# Nanobody substitutions against a single-stranded DNA-binding protein

The target is the single-stranded DNA-binding protein of Lacticaseibacillus.

Target sequence: MNNVNLIGRIATDVKTGNGVVSSLLAVHRIYHSQDGQDTDFIPLSVFGHQADNFEKMVKKGQMIGIDGSIKTSEYIDKSTGEKKYGWSVALSHFYLLDSGHHDASPKA

Starting nanobody, numbered sequentially rather than by an antibody scheme: EVQLVESGGGLVQPGRSLTLSCAASGFSLDGMLVGWYRQAPGKQRELVAAIYFELEVYADSVKGRFTISRDNAKNSIYLQMNSLRPEDTALYYCAAKDLGTGRQYWGQGTQVTVSS

In silico complex, binder last:
């Protein structure tokens, strides 16, 4: 079973490359950290028809709920040329949780 | 040995600009969540700006005034701080986090003071 459920705010403008829409989800930690780390940034990857919907409907700063799965990947380190491994949440569904703020983001 | 070294802090007047630099040695910044945090006296440390691949994050308080950038060839990140205000006064830290392992590195901090 590979299932991830998160609530957070979209921390970046979305980026599209190779048919994948990417962003970071800011997830607030329940416990206060003394080192100032009270937020986890979770990389999101969105594919297919959901990628089109996500790009159209989701703006930086919006609170969303998501369900999806952890996806691993490889990339080449641009500084060293070495193969490295990364991960993201491959998004299945998203839910806009901000009410009454329909046009608050598009004006900015 | 792994090291992050900040530079570029100082005393400036309101409305002026500063550029902070952070150089990494002993590890690559590529693929990490790398950024700037600040802590003012009596306040909790807060995120200022971060970069993860081509994705950029900014605190609301600095949006439009500060710009983060990365130079992979120099294994460094920069923070361009424009239109500085007294409330930007803080100790600024460079940090890098591996989102896979959770391993995190911090610099020593560089002081930015904005005052007349």
């Amino acid at each position: 079973m590979n299932n991830v459920n998160l609530i957070g705010r979209i921390a970046t403008d979305v980026k599209t490359g190779n048919g994948v829409v990417s962003s970071l989800l800011a997830v607030h930690r329940i416990y206060h950290s003394q080192d100032g780390q009270d937020t986890d940034f979770i990389p999101l990857s969105v594919f297919g028809h959901q990628a089109d919907n996500f790009e159209k409907m989701v703006k930086k700063g919006q609170m969303i709920g998501i369900d999806g799965s952890i996806k691993t990947s490889e990339y080449i380190d641009k500084s060293t040329g070495e193969k490295k491994y990364g991960w993201s949440v491959a998004l299945s569904h998203f839910y806009l949780l901000d009410s009454g703020h329909h046009d608050a983001s598009p004006k900015a | 040995e792994v090291q992050l070294v900040e530079s570029g802090g100082g005393l400036v007047q309101p409305g002026r600009s500063l550029t902070l630099s952070c150089a990494a040695s002993g590890f690559s910044l590529d693929g990490m969540l790398v950024g700037w945090y600040r802590q003012a006296p009596g306040k909790q440390r807060e995120l200022v700006a971060a970069i993860y691949f081509e994705l950029e994050v900014y605190a609301d308080s600095v949006k439009g005034r500060f710009t983060i950038s990365r130079d992979n060839a120099k294994n460094s990140i920069y923070l361009q701080m424009n239109s500085l205000r007294p409330e930007d006064t803080a100790l600024y830290y460079c940090a890098a986090k591996d989102l896979g392992t959770g391993r995190q590195y911090w610099g020593q901090g560089t002081q930015v003071t904005v005052s007349s």

Every structure and binding outcome here is a prediction from a modelled interface, not a measurement.

## F53L, L55G and V57I

In the binder's CDR2, Phe53 rests on target Tyr75, Leu55 covers target Thr12, Lys15 and Ser22 to Leu24, and Val57 meets target Ala11 and Phe41. Following these substitutions, the nanobody is predicted to bind far more weakly.

No reliable pose emerges. Glycine removes a broadly packed side chain, a plausible cause, though the effects cannot be separated. The starting design remains the template on which variants are built.

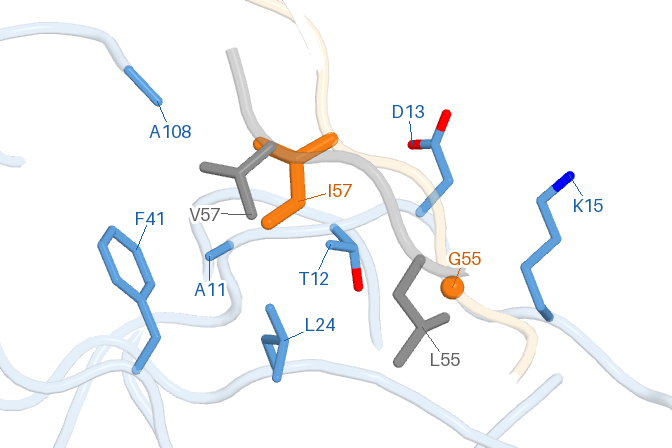
V57I and L55G near target Thr12, Leu24 and Phe41, with old side chains gray, new ones orange and target residues blue. Throughout, dashed lines are the polar contacts of just the one model drawn; the text follows the consensus of the predictions, so the two can differ.

## V57W and G100K

Binder Val57 lies against target Ala11 and Phe41, while Gly100 in CDR3 grazes target Trp87. Bearing tryptophan and lysine here, the binder is expected to bind much less strongly.

The complex cannot be placed with confidence. Both residues grow considerably, so crowding at either site is possible.

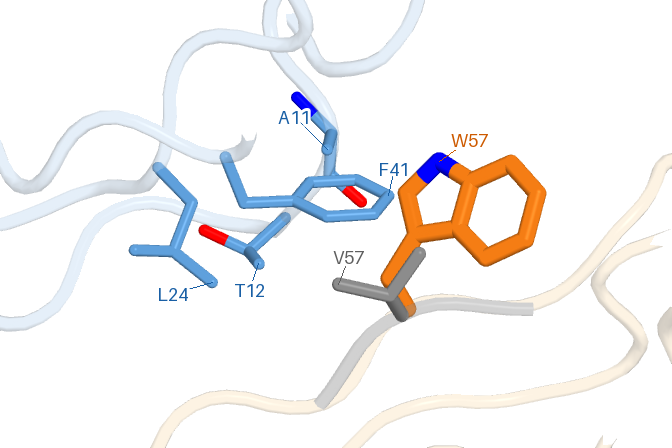
V57W, laid onto the template's pose, beside target Ala11, Leu24 and Phe41.

## L99M and G100H

In CDR3, Leu99 contacts target Pro43 and makes a backbone hydrogen bond to target Trp87, which binder Gly100 only brushes. In predicted binding, this variant is improved.

Met99 keeps that bond, His100 adds one to the backbone of target Tyr85, and binder Lys97 gains a salt bridge with target Asp40. These polar links probably secure the loop. The variant becomes the template.

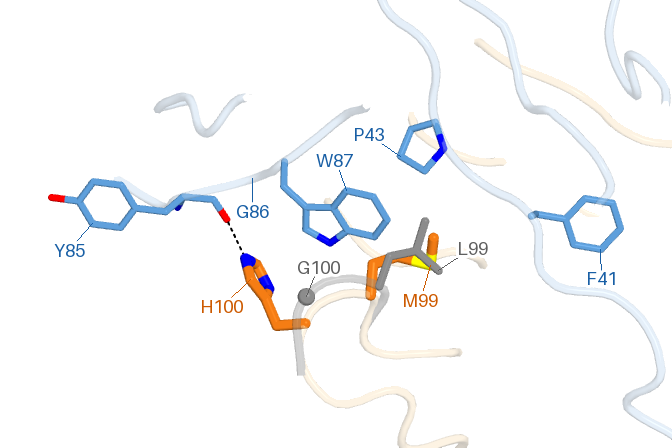
L99M and G100H beside target Pro43, Tyr85 and Trp87.

## G31P and M99D

Gly31 in CDR1 lightly touches target Tyr75, and binder Met99 bonds through its backbone to target Trp87. Introducing proline and aspartate greatly weakens predicted binding.

There is no dependable pose to inspect. Proline may restrict the loop, and aspartate would bring a charge close to nonpolar target side chains.

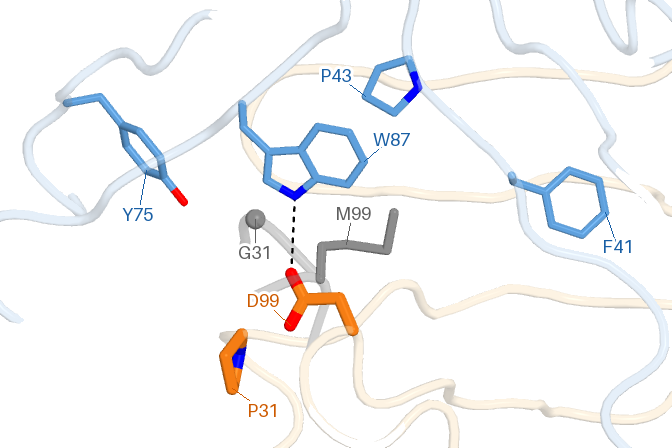
M99D and G31P with target Pro43, Tyr75 and Trp87.

## D30A and G31I

Binder Asp30 lies against target Asp77, despite their like charges, and hydrogen-bonds to the backbone of target Lys78; its own backbone bonds to target Lys84. Binder Gly31 skims target Tyr75. Following these substitutions, modelled binding is far weaker.

Ile31 leans on the tyrosine, but Ala30 holds no lasting contact, and binder Asn72 and His100 lose their hydrogen bonds. Small gains elsewhere apparently cannot replace this polar network.

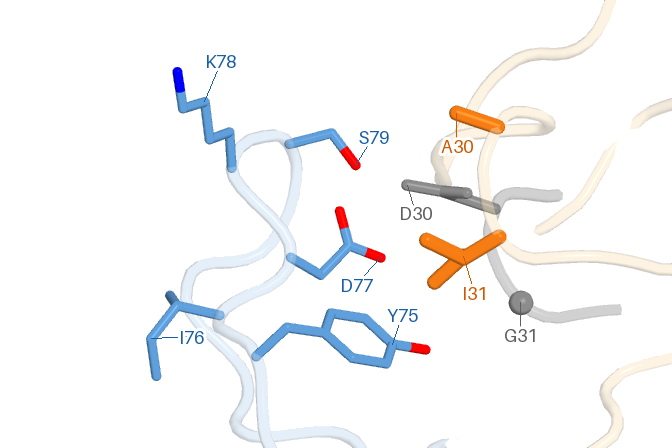
D30A and G31I along target Tyr75 to Ser79.

## S28T, M99L and Q104R

Binder Ser28 hydrogen-bonds to target Asp77, Met99 bonds to target Trp87, and Gln104 in CDR3 just reaches target Gln37. With these three substitutions, the binder is predicted to bind much less strongly.

Its placement is uncertain. The starting design accommodates Leu99, so suspicion falls more on the branched Thr28 or the long, charged Arg104.

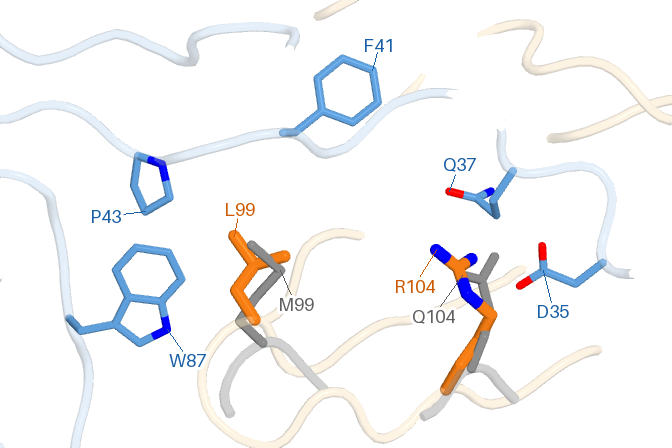
M99L and Q104R with target Gln37, Pro43 and Trp87.

## L33I and V57I

Binder Leu33 and Val57 both sit against target Phe41, and the valine also meets target Ala11. The double-isoleucine variant shows improved computed binding.

Ile33 retains its contact, Ile57 additionally reaches target Leu24, and binder Met99 settles on target Pro43. One extra carbon at position 57 plausibly fills this hydrophobic patch better. Both substitutions enter the template.

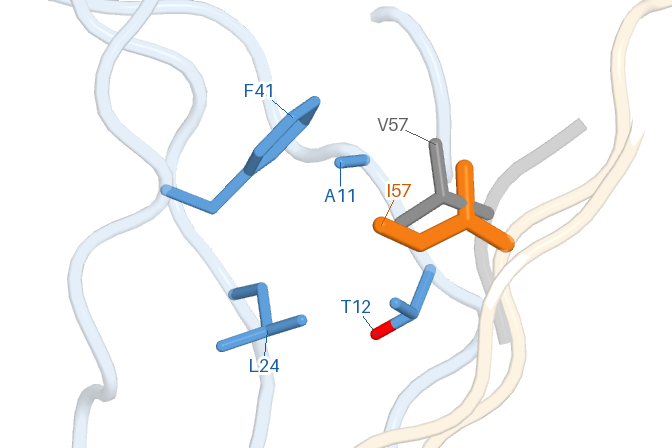
V57I among target Ala11, Leu24 and Phe41.

## S28Y and D30V

In CDR1, Ser28 hydrogen-bonds to target Asp77 and Asp30 to the backbone of target Lys78. Replacing them with tyrosine and valine sharply weakens predicted binding.

Neither new residue keeps a stable contact, and binder Asn72 leaves target Lys78. Short polar side chains seem better matched to this target loop.

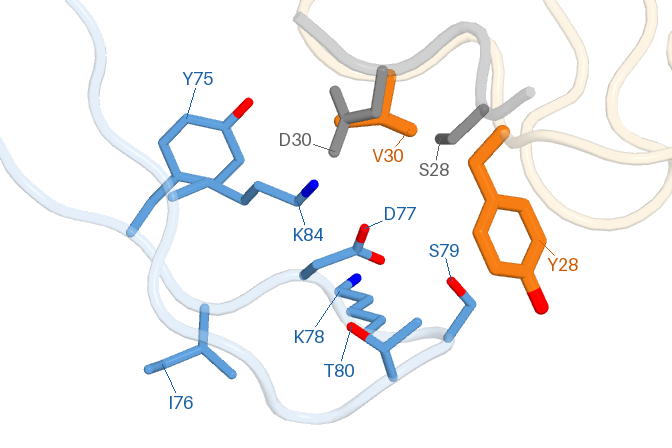
D30V and S28Y near target Asp77, Lys78 and Lys84.

## M32L, L55H and Q104T

Binder Met32 has no persistent target contact, Leu55 covers target Lys15 and Ser22 to Leu24, and Gln104 grazes target Gln37. Following these substitutions, the nanobody is expected to bind more weakly.

Yet His55 hydrogen-bonds to target Thr12 and Ser22, and Thr104 to target Gln37, while Leu32 stays unengaged. The contacts do not explain the loss; an indirect effect of M32L on CDR1 is possible. The template stays as it is.

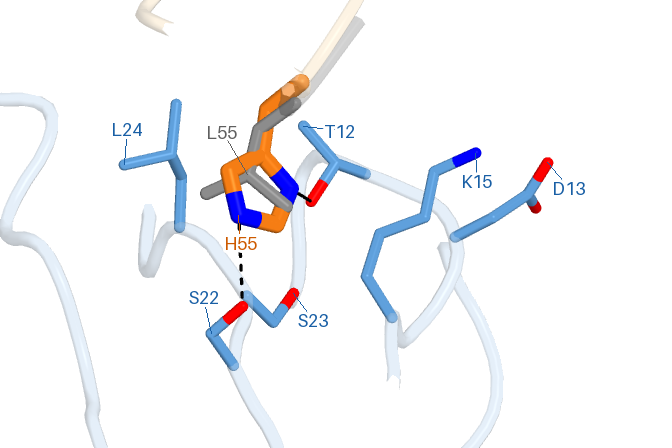
L55H beside target Thr12, Lys15 and Ser22.

## D30I, I57Y and Y58Q

Binder Asp30 engages target Asp77 and Lys78, Ile57 contacts target Ala11, Leu24 and Phe41, and Tyr58 makes a backbone hydrogen bond to target Lys60. Carrying all three substitutions, the binder has far lower predicted affinity.

No convincing pose results. Isoleucine cannot supply the side-chain hydrogen bond of Asp30, and tyrosine, like tryptophan earlier, may be too large for position 57.

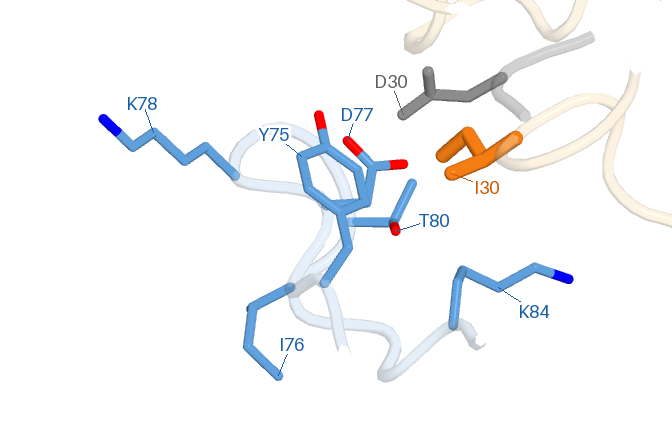
D30I near target Tyr75, Asp77 and Lys78.

## D30F and M99L

Binder Asp30 bonds to the backbone of target Lys78, while Met99 touches target Pro43 and bonds to target Trp87. In modelled binding, this variant is severely impaired.

Phe30 spreads over target Tyr75 to Asp77 and Leu99 keeps the proline contact, but both hydrogen bonds disappear, as does that between binder Asn72 and target Ser79. Added packing seems a poor trade for them.

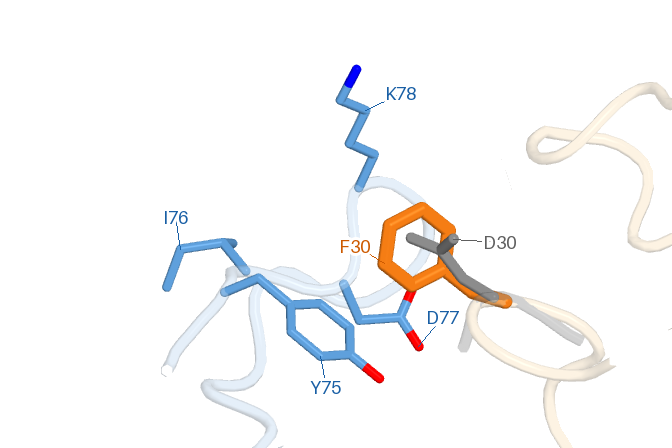
D30F along target Tyr75 to Lys78.

## E54D, E56L and M99I

In CDR2, Glu54 forms a salt bridge with target Lys78 and Glu56 brushes target Ala11 and Thr12; binder Met99 engages target Pro43 and Trp87. Together, the substitutions greatly weaken computed binding.

The shorter Asp54 lies against target Lys15 instead, Leu56 remains marginal, and Ile99 touches both partners without the backbone bond to the tryptophan. The lost polar links may be responsible.

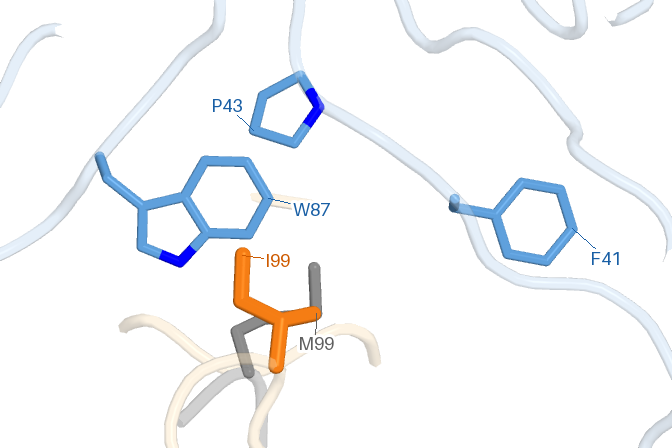
M99I beside target Phe41, Pro43 and Trp87.

## K97L and Q104H

Binder Lys97 pairs with target Asp40, although the positive target Arg29 is close by, and binder Gln104 skims target Gln37. Following these substitutions, predicted binding is far weaker.

The model offers no trustworthy pose. Leucine cannot form the salt bridge, a likely cost, although His104 may contribute.

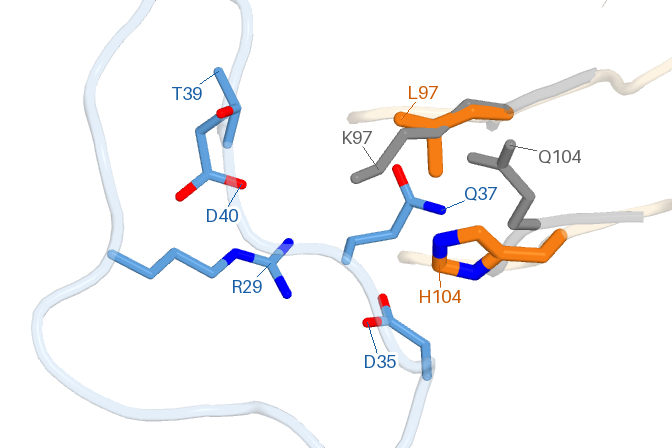
K97L and Q104H, laid onto the template's pose, near target Arg29, Gln37 and Asp40.

## G31M and Y58W

Binder Gly31 scarcely meets target Tyr75, and the backbone of binder Tyr58 bonds to target Lys60. Bearing methionine and tryptophan, the binder is expected to bind much less strongly.

Trp58 preserves the bond and Met31 reaches target Tyr85, but binder Asp30 stops packing against target Asp77, and Asn72 releases target Lys78 and Ser79. A side chain at position 31 may displace this edge of the interface.

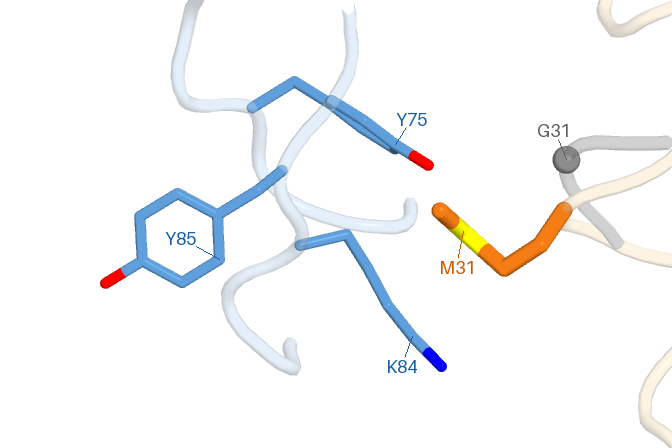
G31M near target Tyr75, Lys84 and Tyr85, with the old binder laid onto the new pose.

## I33L, L55H and Q104T

Binder Ile33 rests on target Phe41, Leu55 covers target Lys15 and Ser22 to Leu24, and Gln104 just reaches target Gln37. Predicted binding is improved in this variant, which becomes the template.

Leu33 keeps its contact. His55 retains the packing and hydrogen-bonds to target Thr12 and Ser22, whose hydroxyls suit an imidazole, while Thr104 packs against and bonds to target Gln37. Binder Gln44, Arg45 and Glu54 gain contacts with target His32, Asp35 and Ser22, respectively, though Met99 leaves target Pro43. Since L55H and Q104T also appear in the weaker M32L variant, the difference points to a cost of Leu32, a benefit of Leu33, or both.

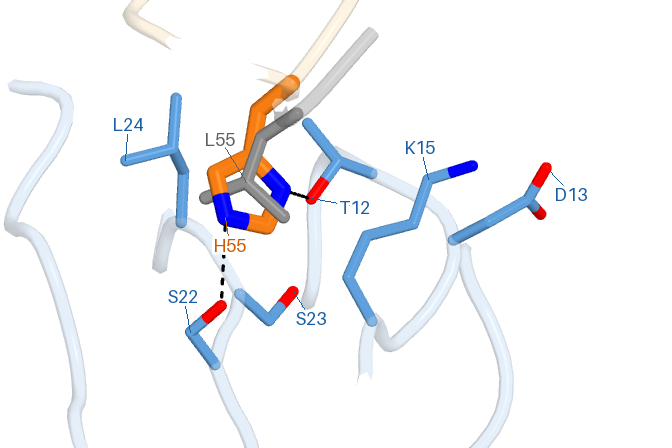
L55H with target Thr12, Ser22 and Leu24.

## D30F and Y52G

Binder Asp30 holds target Asp77 and Lys78, and Tyr52 in CDR2 lies across target Leu24 and Pro43. This pair of substitutions drastically weakens modelled binding.

No pose is well defined. Removing the tyrosine ring probably uncovers the hydrophobic patch, compounding the loss of the aspartate's hydrogen bond.

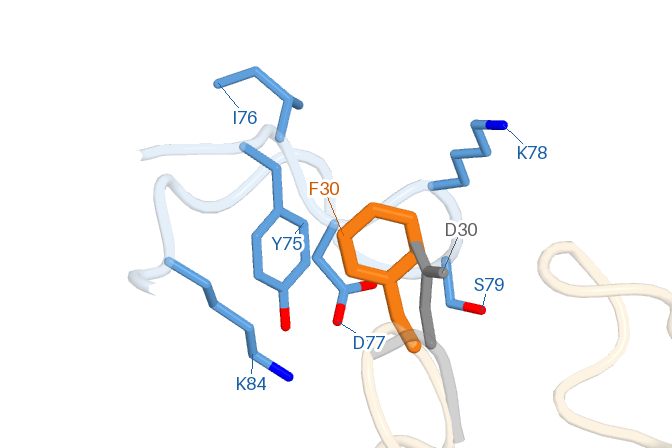
D30F, laid onto the template's pose, near target Tyr75, Asp77 and Lys78.

## F53L, E56D and H100V

Binder Phe53 contacts target Tyr75, Glu56 grazes target Ala11 and Thr12, and His100 bonds to the backbone of target Tyr85. Following these substitutions, the nanobody is predicted to bind far more weakly.

Leu53 loses its partner, Asp56 stays peripheral, and Val100 touches target Tyr85 without bonding. Binder Asp30, Leu33 and Asn72 also lose packing, suggesting that the interface loosens more widely.

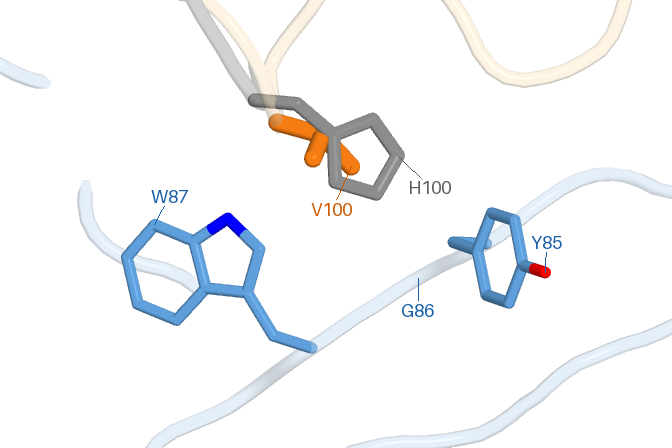
H100V beside target Tyr85, Gly86 and Trp87.

## D30W and G31K

Binder Asp30 packs against target Asp77 and Lys78, bonding to the latter's backbone, while Gly31 brushes target Tyr75. With tryptophan and lysine here, the binder has much lower computed affinity.

Both new side chains reach target Tyr75, but binder Phe53 loses it, and the hydrogen bonds from binder positions 28 and 30 vanish. The bulkier residues seem to displace useful contacts, which a new salt bridge from binder Asp98 to target Lys84 does not offset. The template is kept.

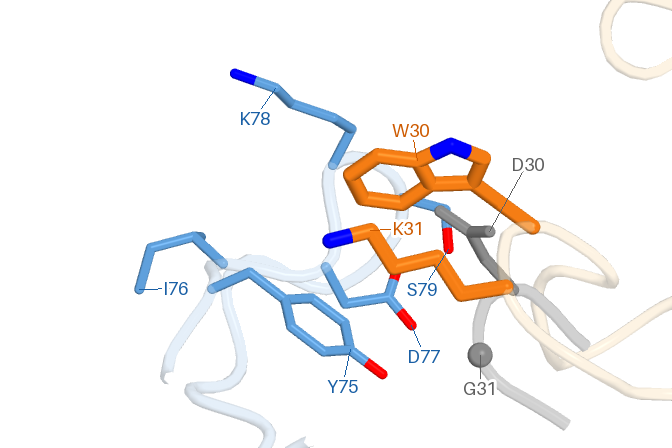
D30W and G31K along target Tyr75 to Ser79.

## The design with L55H, V57I, L99M, G100H and Q104T

The best design overall is the I33L, L55H and Q104T variant, which restores the original Leu33 and inherits V57I, L99M and G100H. Its interface is confidently modelled, and its predicted binding is far stronger than that of the starting nanobody.

Final sequence: EVQLVESGGGLVQPGRSLTLSCAASGFSLDGMLVGWYRQAPGKQRELVAAIYFEHEIYADSVKGRFTISRDNAKNSIYLQMNSLRPEDTALYYCAAKDMHTGRTYWGQGTQVTVSS

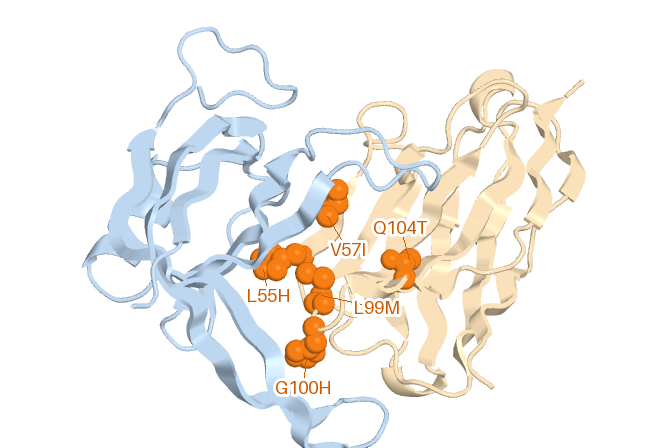
The final complex, with the target pale blue, the binder pale orange and side chains that differ from the start as orange spheres.

## What this target wants from a binder

The predictions favor a hydrophobic centre surrounded by well-placed polar groups, although substitutions always come in combination, so individual preferences are inferred. Binder Leu33, Leu47, Tyr52 and Ile57 cover target Leu24, Phe41 and Pro43, with a medium aliphatic side chain preferred at 57. An aromatic ring at binder position 53 suits target Tyr75.

Around this centre, the models favor histidine at 55 for target Thr12 and Ser22, histidine at 100 for the backbone of target Tyr85, threonine at 104 for target Gln37, and lysine at 97 for target Asp40. Methionine at 99 accommodates the backbone bond to target Trp87. Binder Ser28, Asp30 and Asn72 hold the target's Asp77 to Ser79 loop, with glycine preferred at binder position 31.

The predictions argue against large aromatics at binder position 57, glycine at 52 or 55, and hydrophobic replacements for Asp30. That aspartate looks like a liability beside target Asp77, yet every variant lacking it is predicted to bind far more weakly, even when its replacement adds packing.